Scientist: A tyrosine in one of the target's loops has three binder side chains gathered around it. The target is translation initiation factor IF-1 from Alphaproteobacteria, and the binder is a nanobody, numbered sequentially along its chain.

The target sequence is: MAKTEPIIVTGEVIKVLPKETKFKVKLSDSEHIITAYISGKIRMHHIKIIRGDKVDVEMTPYDLNMGRITHRHK

The starting nanobody is: QVQLVESGGGMVQPGGSLRLSCAASGFTGGTIYMSWVRRAPGKGPEWVSVIKVDTNEKSYADSVEGRFTISRDNAKNTLYLQMNSLKPEDTALYYCARVIQRGRRGSIYWGQGTQVTVSS

Computed backbone of the complex, before any changes:
């Protein structure tokens, strides 16, 4: 399997899944909705992600339907 | 704005072949990956194949490896998927995706999809 560089894409949280560890995020460039989980940095700083938040999501080209939330925009 | 148009879908019998095309228009600079993703009826999206633009390195989902070949035409900014030995479970709407990166920020552009139906 080839190694790939991650990409960072912006999106808006449209649903918070149970346990607040996963989220549905609508990516800014399309109608595509992905499932995202929070990064260790988000957890360590106790940043709460809610519906409507604008976020950065780290993704790989191997799974364009999953990502990792690394930043919450103000 | 990048626009992507898929074509080449259709109805084929099991064991048949199809070649999908994805033509990009508009600004295409900064493309780092091109990919095929499919969505079968009633199911979520499934990654099929990806090509890294600068190295031409290719990867495939286990379910299609050995049967499908991703390629691109360097001069035409066109992505292809050669699909051989098609099975009924390959029936899906096939989307092309283009991943662009500018600095640390990326964008993903999708086409509208082309239907592939495999049935006897």
């Amino acid at each position: 399997m080839a190694k790939t560089e991650p990409i960072i894409v912006t999106g808006e949280v449209i649903k918070v899944l149970p346990k607040e560890t996963k989220f549905k995020v609508k990516l800014s460039d399309s109608e595509h909705i992905i499932t995202a989980y929070i990064s260790g940095k988000i957890r360590m700083h106790h940043i709460k992600i809610i519906r409507g938040d604008k976020v950065d999501v780290e993704m790989t080209p191997y799974d364009l339907n999953m990502g990792r939330i690394t930043h919450r925009h103000k | 704005q990048v626009q992507l148009v898929e074509s080449g879908g259709g109805m084929v019998q099991p064991g048949g072949s199809l070649r999908l095309s994805c033509a990009a228009s508009g600004f295409t600079g900064g493309t780092i990956y091109m990919s095929w993703v499919r969505r079968a009826p009633g199911k979520g999206p499934e990654w099929v194949s990806v090509i890294k633009v600068d190295t031409n390195e290719k990867s495939y989902a286990d379910s299609v490896e050995g049967r499908f070949t991703i390629s691109r035409d360097n001069a035409k900014n066109t992505l292809y998927l050669q699909m051989n030995s098609l099975k009924p479970e390959d029936t899906a709407l096939y989307y092309c995706a283009r991943v662009i990166q500018r600095g640390r920020r990326g964008s993903i552009y999708w086409g509208q999809g082309t239907q592939v139906t495999v049935s006897s």

Colleague: That is target Tyr62, met by the binder's Trp47, Val50 and Ser59. The binder's CDR3 loop also lies against the target strand carrying Ile7, Ile8 and Val9. All structures and binding outcomes here are computed predictions, not laboratory measurements.

Scientist: The first round puts tyrosine in place of Arg105, a CDR3 residue salt-bridged to target Asp56. Might this variant be expected to bind more poorly?

Colleague: No, it is predicted to bind better, and becomes the best design so far. Tyr105 hydrogen-bonds to target Asp56 and rests against it, Ile8 and Thr10. The gain may come from shedding the long, charged arginine as much as from adding a ring.

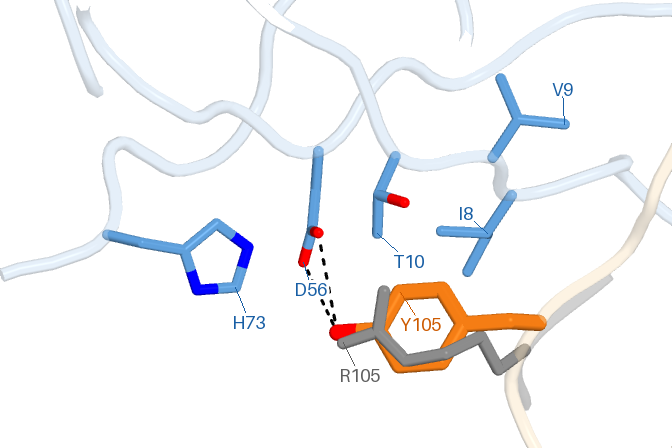
Tyrosine (orange) in place of binder Arg105 (gray), with target residues including Ile8, Thr10 and Asp56 in blue. Throughout, dashed lines are the polar contacts of just the one model drawn; the discussion ignores those that don't recur across predictions.

Scientist: Next comes serine in place of Gly106 in CDR3, whose backbone hydrogen-bonds to that of target Ile8. Estimate whether that improves, impairs or maintains binding.

Colleague: It likely improves binding, by the prediction, and is carried forward. The backbone bond persists, while binder Asp54 ends up near the like-charged target Glu5. Those contacts don't explain the gain; perhaps serine steadies a backbone that glycine leaves flexible.

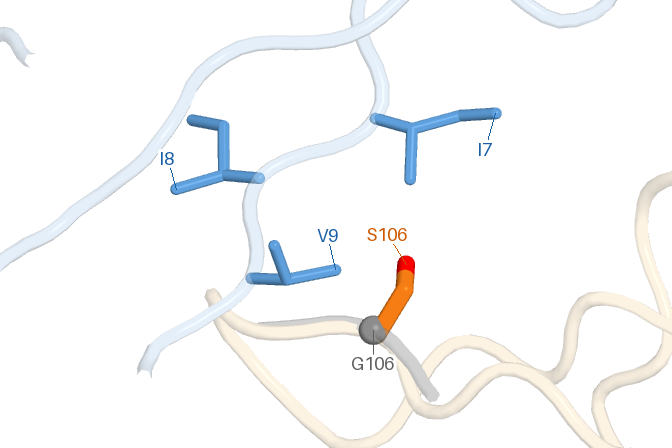
Serine in place of binder Gly106, beside target Ile7, Ile8 and Val9.

Scientist: In CDR3, Ser107 hydrogen-bonds to target Asp29, and Ile108 nestles among target Val9, Met59 and Leu64. Would phenylalanine in place of Ser107, with glutamate in place of Ile108, likely compromise the hold?

Colleague: Yes, the predicted hold is far weaker, so neither stays. Phe107 touches Asp29 without the hydrogen bond. Glu108 bonds to target His32 and meets Leu27 and Leu64, but leaves Val9 and Met59. A charge in that greasy patch is probably costly, though either replacement could contribute.

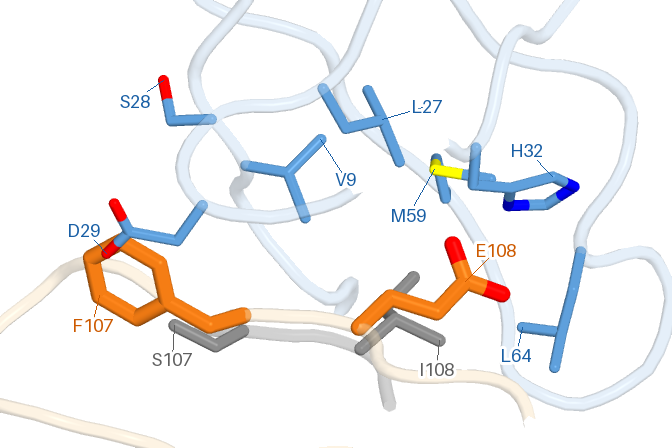
Phenylalanine and glutamate in place of binder Ser107 and Ile108, near target Val9, Asp29, His32, Met59 and Leu64.

Scientist: Tyr33 in CDR1 contacts target Ile7 and Pro61, while Lys52 in CDR2 grazes target Thr4 and Glu5. Would binding be better or worse with tryptophan in place of Tyr33 and serine in place of Lys52?

Colleague: Worse, according to the prediction, and both are dropped. Trp33 additionally reaches target Ala2 and Thr4, but Ser52 has no lasting contact and binder Ser107 lets go of target Asp29. The larger ring may shift the fit, though its effect can't be separated from losing lysine.

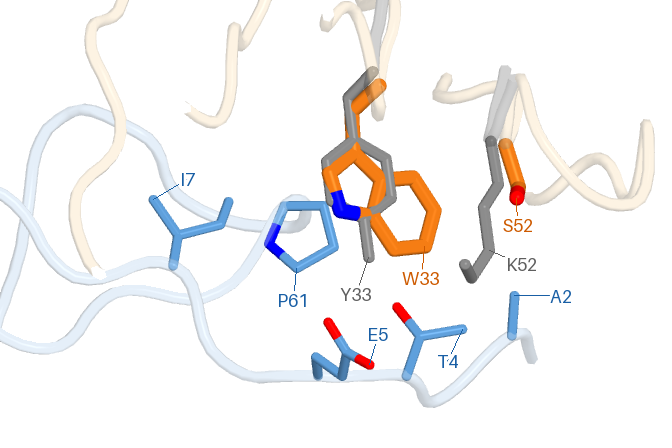
Tryptophan and serine in place of binder Tyr33 and Lys52, near target Thr4, Glu5, Ile7 and Pro61.

Scientist: Binder Tyr105 covers target Ile8, Val9, Thr10 and Asp56, and Ser106 makes the backbone bond. Does lysine in place of Tyr105, with methionine in place of Ser106, make the binder stickier?

Colleague: No, it is predicted to be far less sticky, and the pair is discarded. No reliable bound arrangement emerges, so contacts can't tell us why.

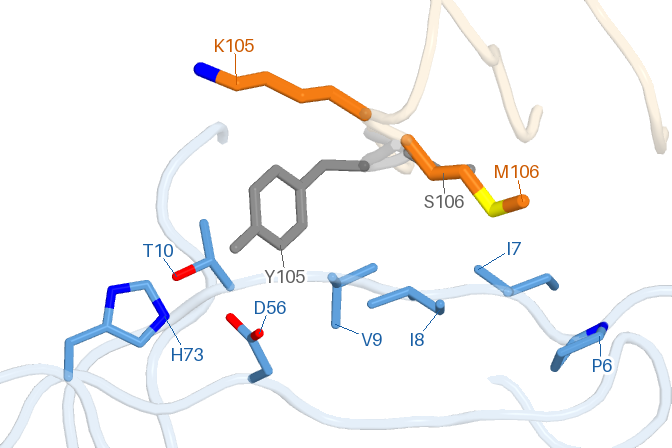
Lysine and methionine in place of binder Tyr105 and Ser106, overlaid on the earlier pose beside target Ile8, Thr10 and Asp56.

Scientist: Ser59 in CDR2 now only brushes target Tyr62, and Gln101 in CDR3 has no stable partner. Would you expect valine in place of Ser59 and arginine in place of Gln101 to help engagement?

Colleague: Yes, they are expected to help, and both join the best design so far. Val59 sits against target Met1 and Tyr62, binder Lys52 and Glu57 also gain Met1, and Arg101 forms a salt bridge with target Glu5. Nonpolar packing and charge pairing may together secure the target's N-terminal stretch.

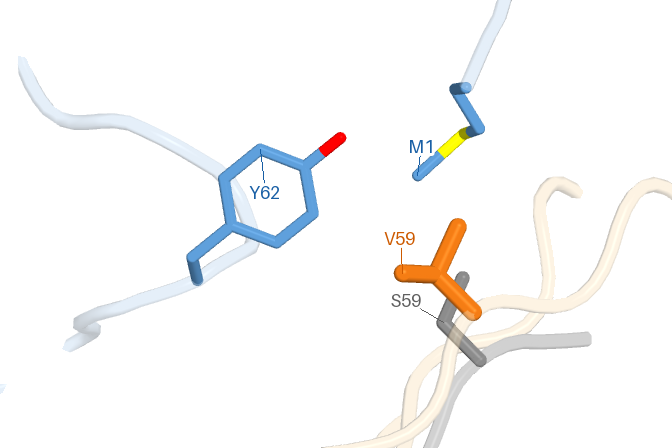
Valine in place of binder Ser59, with target Met1 and Tyr62.

Scientist: Val99 in CDR3 touches target Ile7 and Leu64. Might serine in place of Val99 be expected to weaken binding?

Colleague: No, predicted binding is similar, and valine stays. Ser99 keeps Ile7 but loses Leu64, and binder Val50 slips off target Tyr62. Those contacts seem dispensable here.

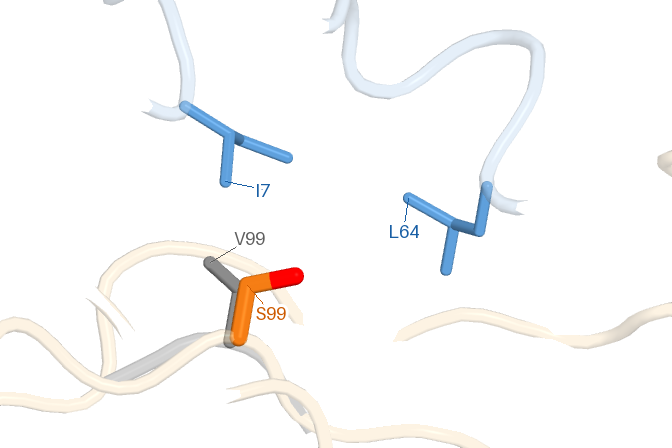
Serine in place of binder Val99, with target Ile7 and Leu64.

Scientist: Take leucine in place of Val59, which meets target Met1 and Tyr62, and phenylalanine in place of Ser106, backbone-bonded to target Ile8. Do you estimate improved, impaired or maintained binding?

Colleague: Likely impaired, in the prediction, so neither is kept. Those contacts survive, Phe106 adds packing against target Ile7 and Ile8, and binder Trp110 reaches target Asn65. However, binder Tyr33 loses a hydrogen bond to the backbone of target Glu5. Extra bulk at either position may disturb the fit elsewhere.

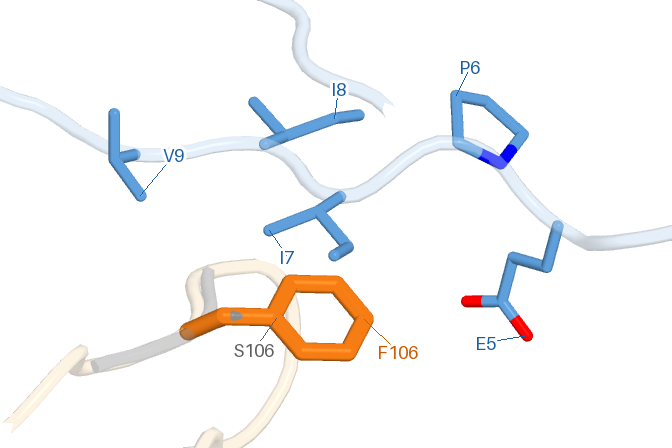
Phenylalanine in place of binder Ser106, along target Glu5 through Val9.

Scientist: At that same backbone link to target Ile8, would aspartate in place of Ser106 likely compromise the hold?

Colleague: Unlikely; the modelled hold is about the same, and serine remains. Asp106 keeps the link, adds another hydrogen bond to Ile8's backbone and touches target Ile7 and Ile8. Binder Arg101 also bonds to the backbone of target Pro6. The cost of stripping water from aspartate may cancel these gains.

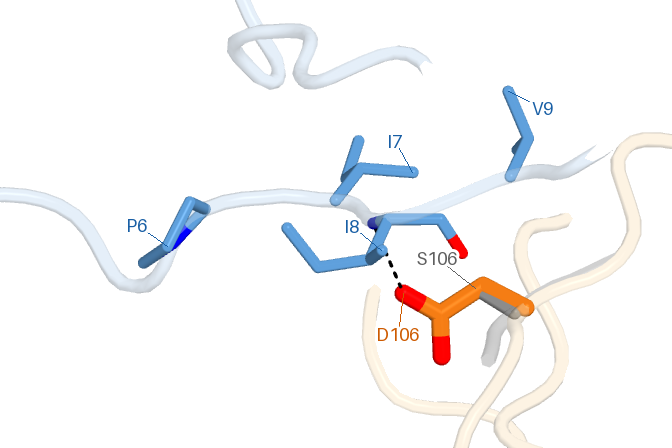
Aspartate in place of binder Ser106, along target Pro6 through Val9.

Scientist: Val50 in CDR2 lies against target Met1 and Tyr62. Would binding be better or worse with tryptophan in place of Val50?

Colleague: Neither; it is predicted to be similar, so valine stays. Trp50 spans target Ala2, Thr4, Pro61 and Tyr62, but Met1 loses contact with binder positions 50, 52, 57 and 59. It looks like an even trade.

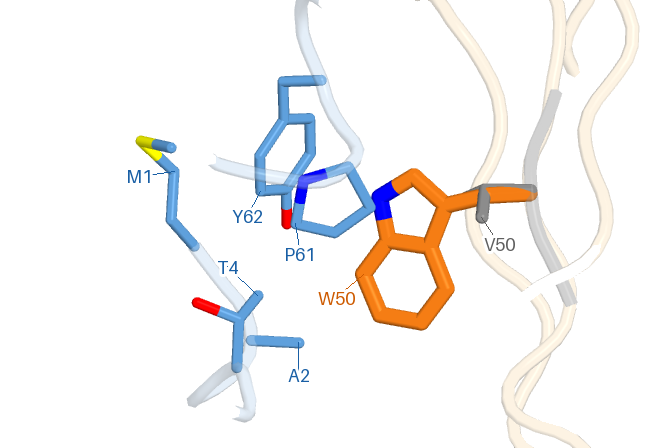
Tryptophan in place of binder Val50, among target Met1, Ala2, Thr4, Pro61 and Tyr62.

Scientist: In CDR2, Glu57 touches target Met1 and hydrogen-bonds to Ala2's backbone, while Val59 meets target Met1 and Tyr62. Does arginine in place of Glu57, with serine in place of Val59, make the binder stickier?

Colleague: No, less sticky as modelled, and both are set aside. Arg57 touches Ala2 without the bond, Ser59 only skims Tyr62, and both lose Met1, as does binder Lys52. Loosening the cradle around the target's N-terminus is a plausible cause.

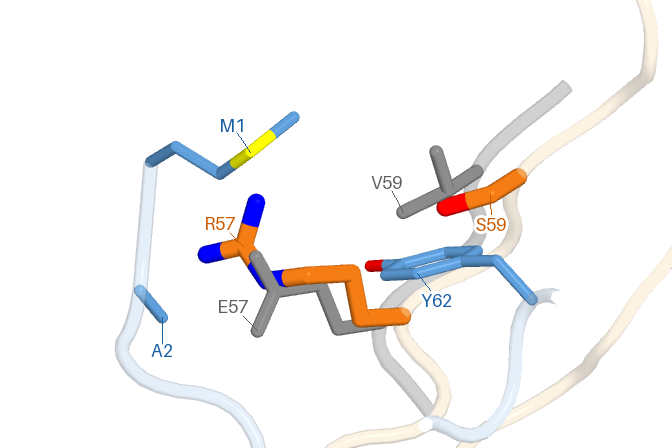
Arginine and serine in place of binder Glu57 and Val59, with target Met1, Ala2 and Tyr62.

Scientist: Binder Tyr33 now contacts target Met1, Glu5, Ile7 and Pro61, bonding to Glu5's backbone, and Val59 still meets Met1 and Tyr62. Would you expect phenylalanine in place of both Tyr33 and Val59 to help engagement?

Colleague: No, it is expected to hinder engagement greatly, and neither is kept. Phe33 retains only target Ile7 and Pro61, Phe59 only Tyr62, and binder Lys52 and Glu57 lose Met1 too. The missing hydroxyl and the bulkier residue at 59 may both unsettle the target's N-terminus.

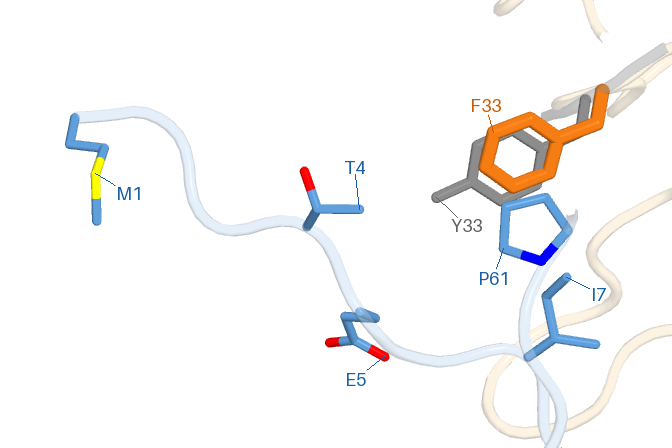
Phenylalanine in place of binder Tyr33, with target Met1, Glu5, Ile7 and Pro61.

Scientist: Might phenylalanine in place of Arg101, the salt-bridge partner of target Glu5, be expected to give poorer binding?

Colleague: Yes, far poorer binding is expected, so arginine stays. Phe101 finds no stable contact. Since this replacement comes alone, it suggests that pairing a positive charge with Glu5 matters, something neither phenylalanine nor the original glutamine can do.

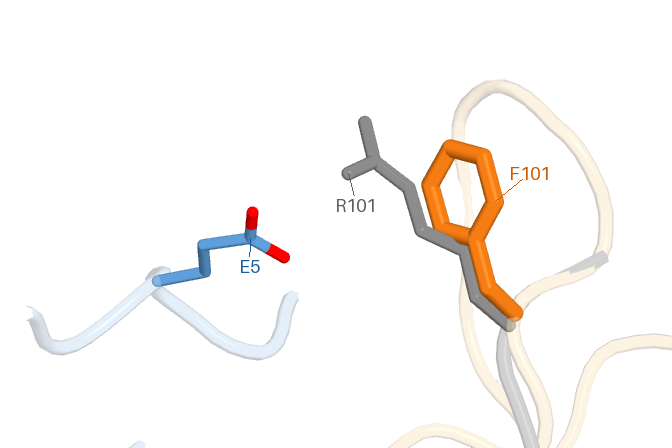
Phenylalanine in place of binder Arg101, with target Glu5.

Scientist: Ile32 in CDR1 rests on target Glu5, and binder Glu57 holds target Met1 and Ala2. Estimate the effect of tyrosine in place of Ile32 with glutamine in place of Glu57.

Colleague: They likely impair binding, as computed, and are dropped. Tyr32 hardly reaches Glu5, and Gln57 keeps Met1 but loses the Ala2 bond. Binder Tyr33 also loses its bond to Glu5. A poorer grip on the target's backbone may be responsible, though neither replacement can be singled out.

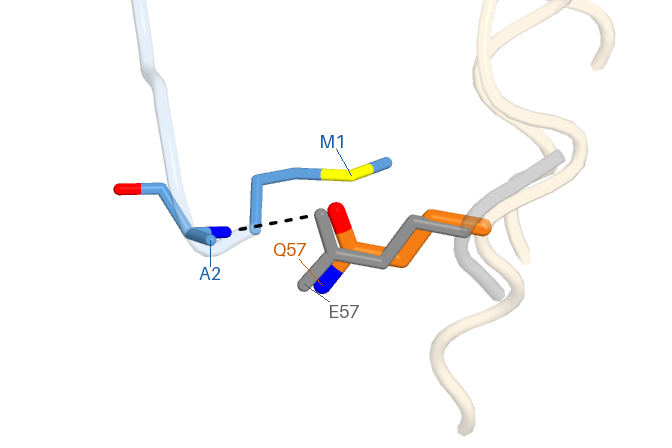
Glutamine in place of binder Glu57, with target Met1 and Ala2.

Scientist: Would isoleucine in place of Ser106, the backbone partner of target Ile8, likely compromise the hold?

Colleague: Yes, the predicted hold is much weaker, and serine remains. There is no dependable pose to inspect. Isoleucine's bulk, branching right beside the backbone, might obstruct a pairing that serine and aspartate allow.

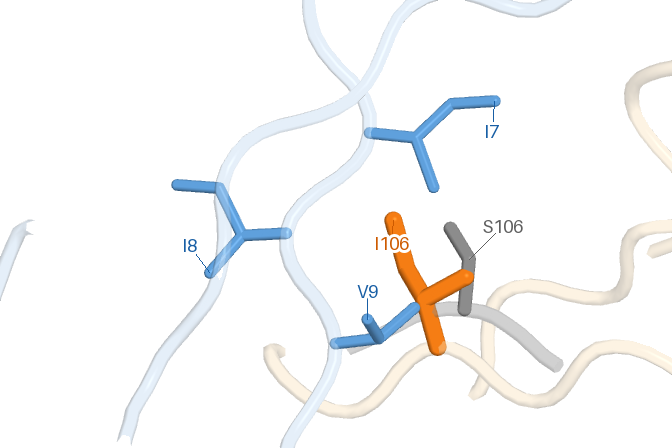
Isoleucine in place of binder Ser106, with target Ile7, Ile8 and Val9.

Scientist: Would binding be better or worse with tyrosine in place of Val59, against target Met1 and Tyr62?

Colleague: Worse, the prediction says, so valine stays. Tyr59 touches target Ala2 and Tyr62 but loses Met1, as do binder Lys52 and Glu57. The ring may displace Met1 without the compensation that tryptophan at binder position 50 seems to offer.

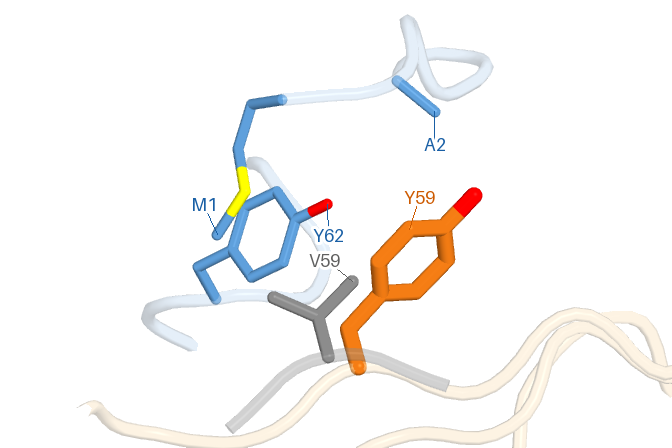
Tyrosine in place of binder Val59, with target Met1, Ala2 and Tyr62.

Scientist: Binder Tyr105 lies across target Ile8, Val9 and Thr10 and bonds to Asp56. Does serine in place of Tyr105 make the binder stickier?

Colleague: No, about equally sticky as modelled, and tyrosine is retained. Ser105 only grazes Ile8 and Thr10, and binder Arg104 loses its salt bridge to target Asp56. The contacts don't explain this tolerance, but it suggests the earlier gain here owes more to removing arginine than to the ring.

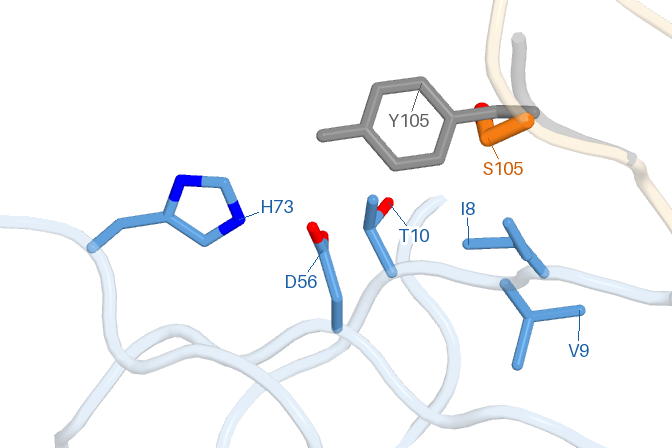
Serine in place of binder Tyr105, with target Ile8, Val9, Thr10 and Asp56.

Scientist: Would you expect phenylalanine in place of Tyr33 to help on its own? That tyrosine touches target Met1, Ile7 and Pro61 and bonds to Glu5's backbone.

Colleague: No, it is expected to hinder engagement, so tyrosine stays. Phe33 keeps Ile7 and Pro61 but loses Met1 and Glu5, pointing to a role for the hydroxyl. The steeper drop when binder Phe59 accompanies it suggests that ring carries its own cost.

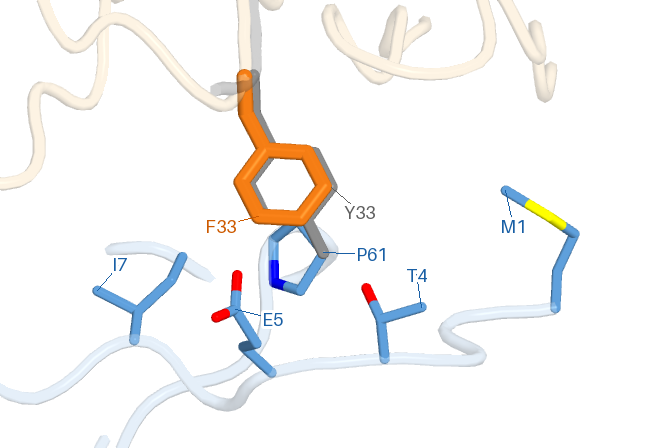
Phenylalanine in place of binder Tyr33, near target Met1, Thr4, Glu5, Ile7 and Pro61.

Scientist: Consider valine in place of Glu57, which holds target Met1 and Ala2, with phenylalanine in place of Arg101, which pairs with target Glu5. Might this variant bind more poorly?

Colleague: Yes, much poorer binding is expected, and neither is kept. Val57 scarcely meets Ala2, Phe101 has no steady partner, and binder Lys52 loses Met1. Phe101 alone already gives a large predicted drop, so valine's share is unclear.

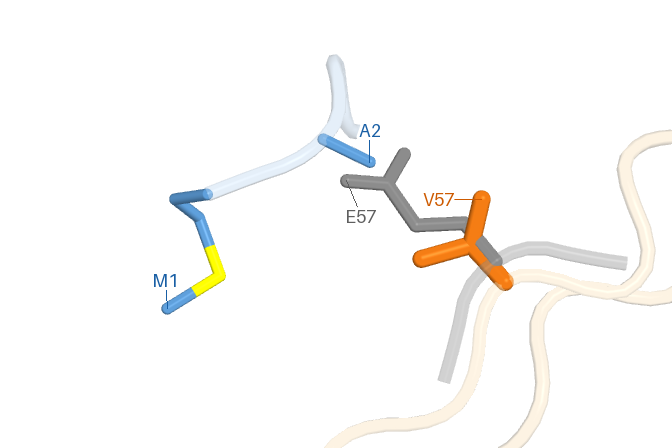
Valine in place of binder Glu57, with target Met1 and Ala2.

Scientist: Which design comes out best overall?

Colleague: The one carrying Val59, Arg101, Tyr105 and Ser106. It is predicted to bind far better than the start, with a confidently modelled interface.

Its sequence is: QVQLVESGGGMVQPGGSLRLSCAASGFTGGTIYMSWVRRAPGKGPEWVSVIKVDTNEKVYADSVEGRFTISRDNAKNTLYLQMNSLKPEDTALYYCARVIRRGRYSSIYWGQGTQVTVSS

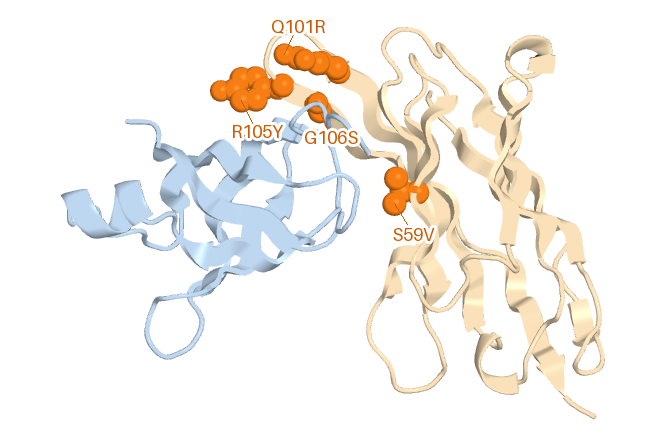
The whole final complex, with the target pale blue, the binder pale orange and side chains that differ from the start as orange spheres.

Scientist: So what does this target want from a binder?

Colleague: The predictions favor a grip on its N-terminal stretch. That means a positive arginine at binder position 101 for target Glu5, and tyrosine at 33 for Glu5's backbone. They also favor compact, nonpolar valine at binder position 59 against target Met1 and Tyr62, and probably glutamate at 57, though that position only changes alongside others.

Along the target's strand, they favor a small polar residue, serine or aspartate, at binder position 106, backbone-paired with target Ile8. Binder Ile108 appears suited to the greasy patch of target Val9, Met59 and Leu64. The framework's Pro45, Trp47 and Trp110 also make contact but go untested. Binder position 50 tolerates tryptophan, and 99 and 105 tolerate serine.

In the binder, the predictions argue against phenylalanine at 101 or 33, aromatic rings at 59, arginine at 105, and glycine or especially isoleucine at 106. Paired replacements also cast doubt on other bulky residues at 106 and a charge at 108.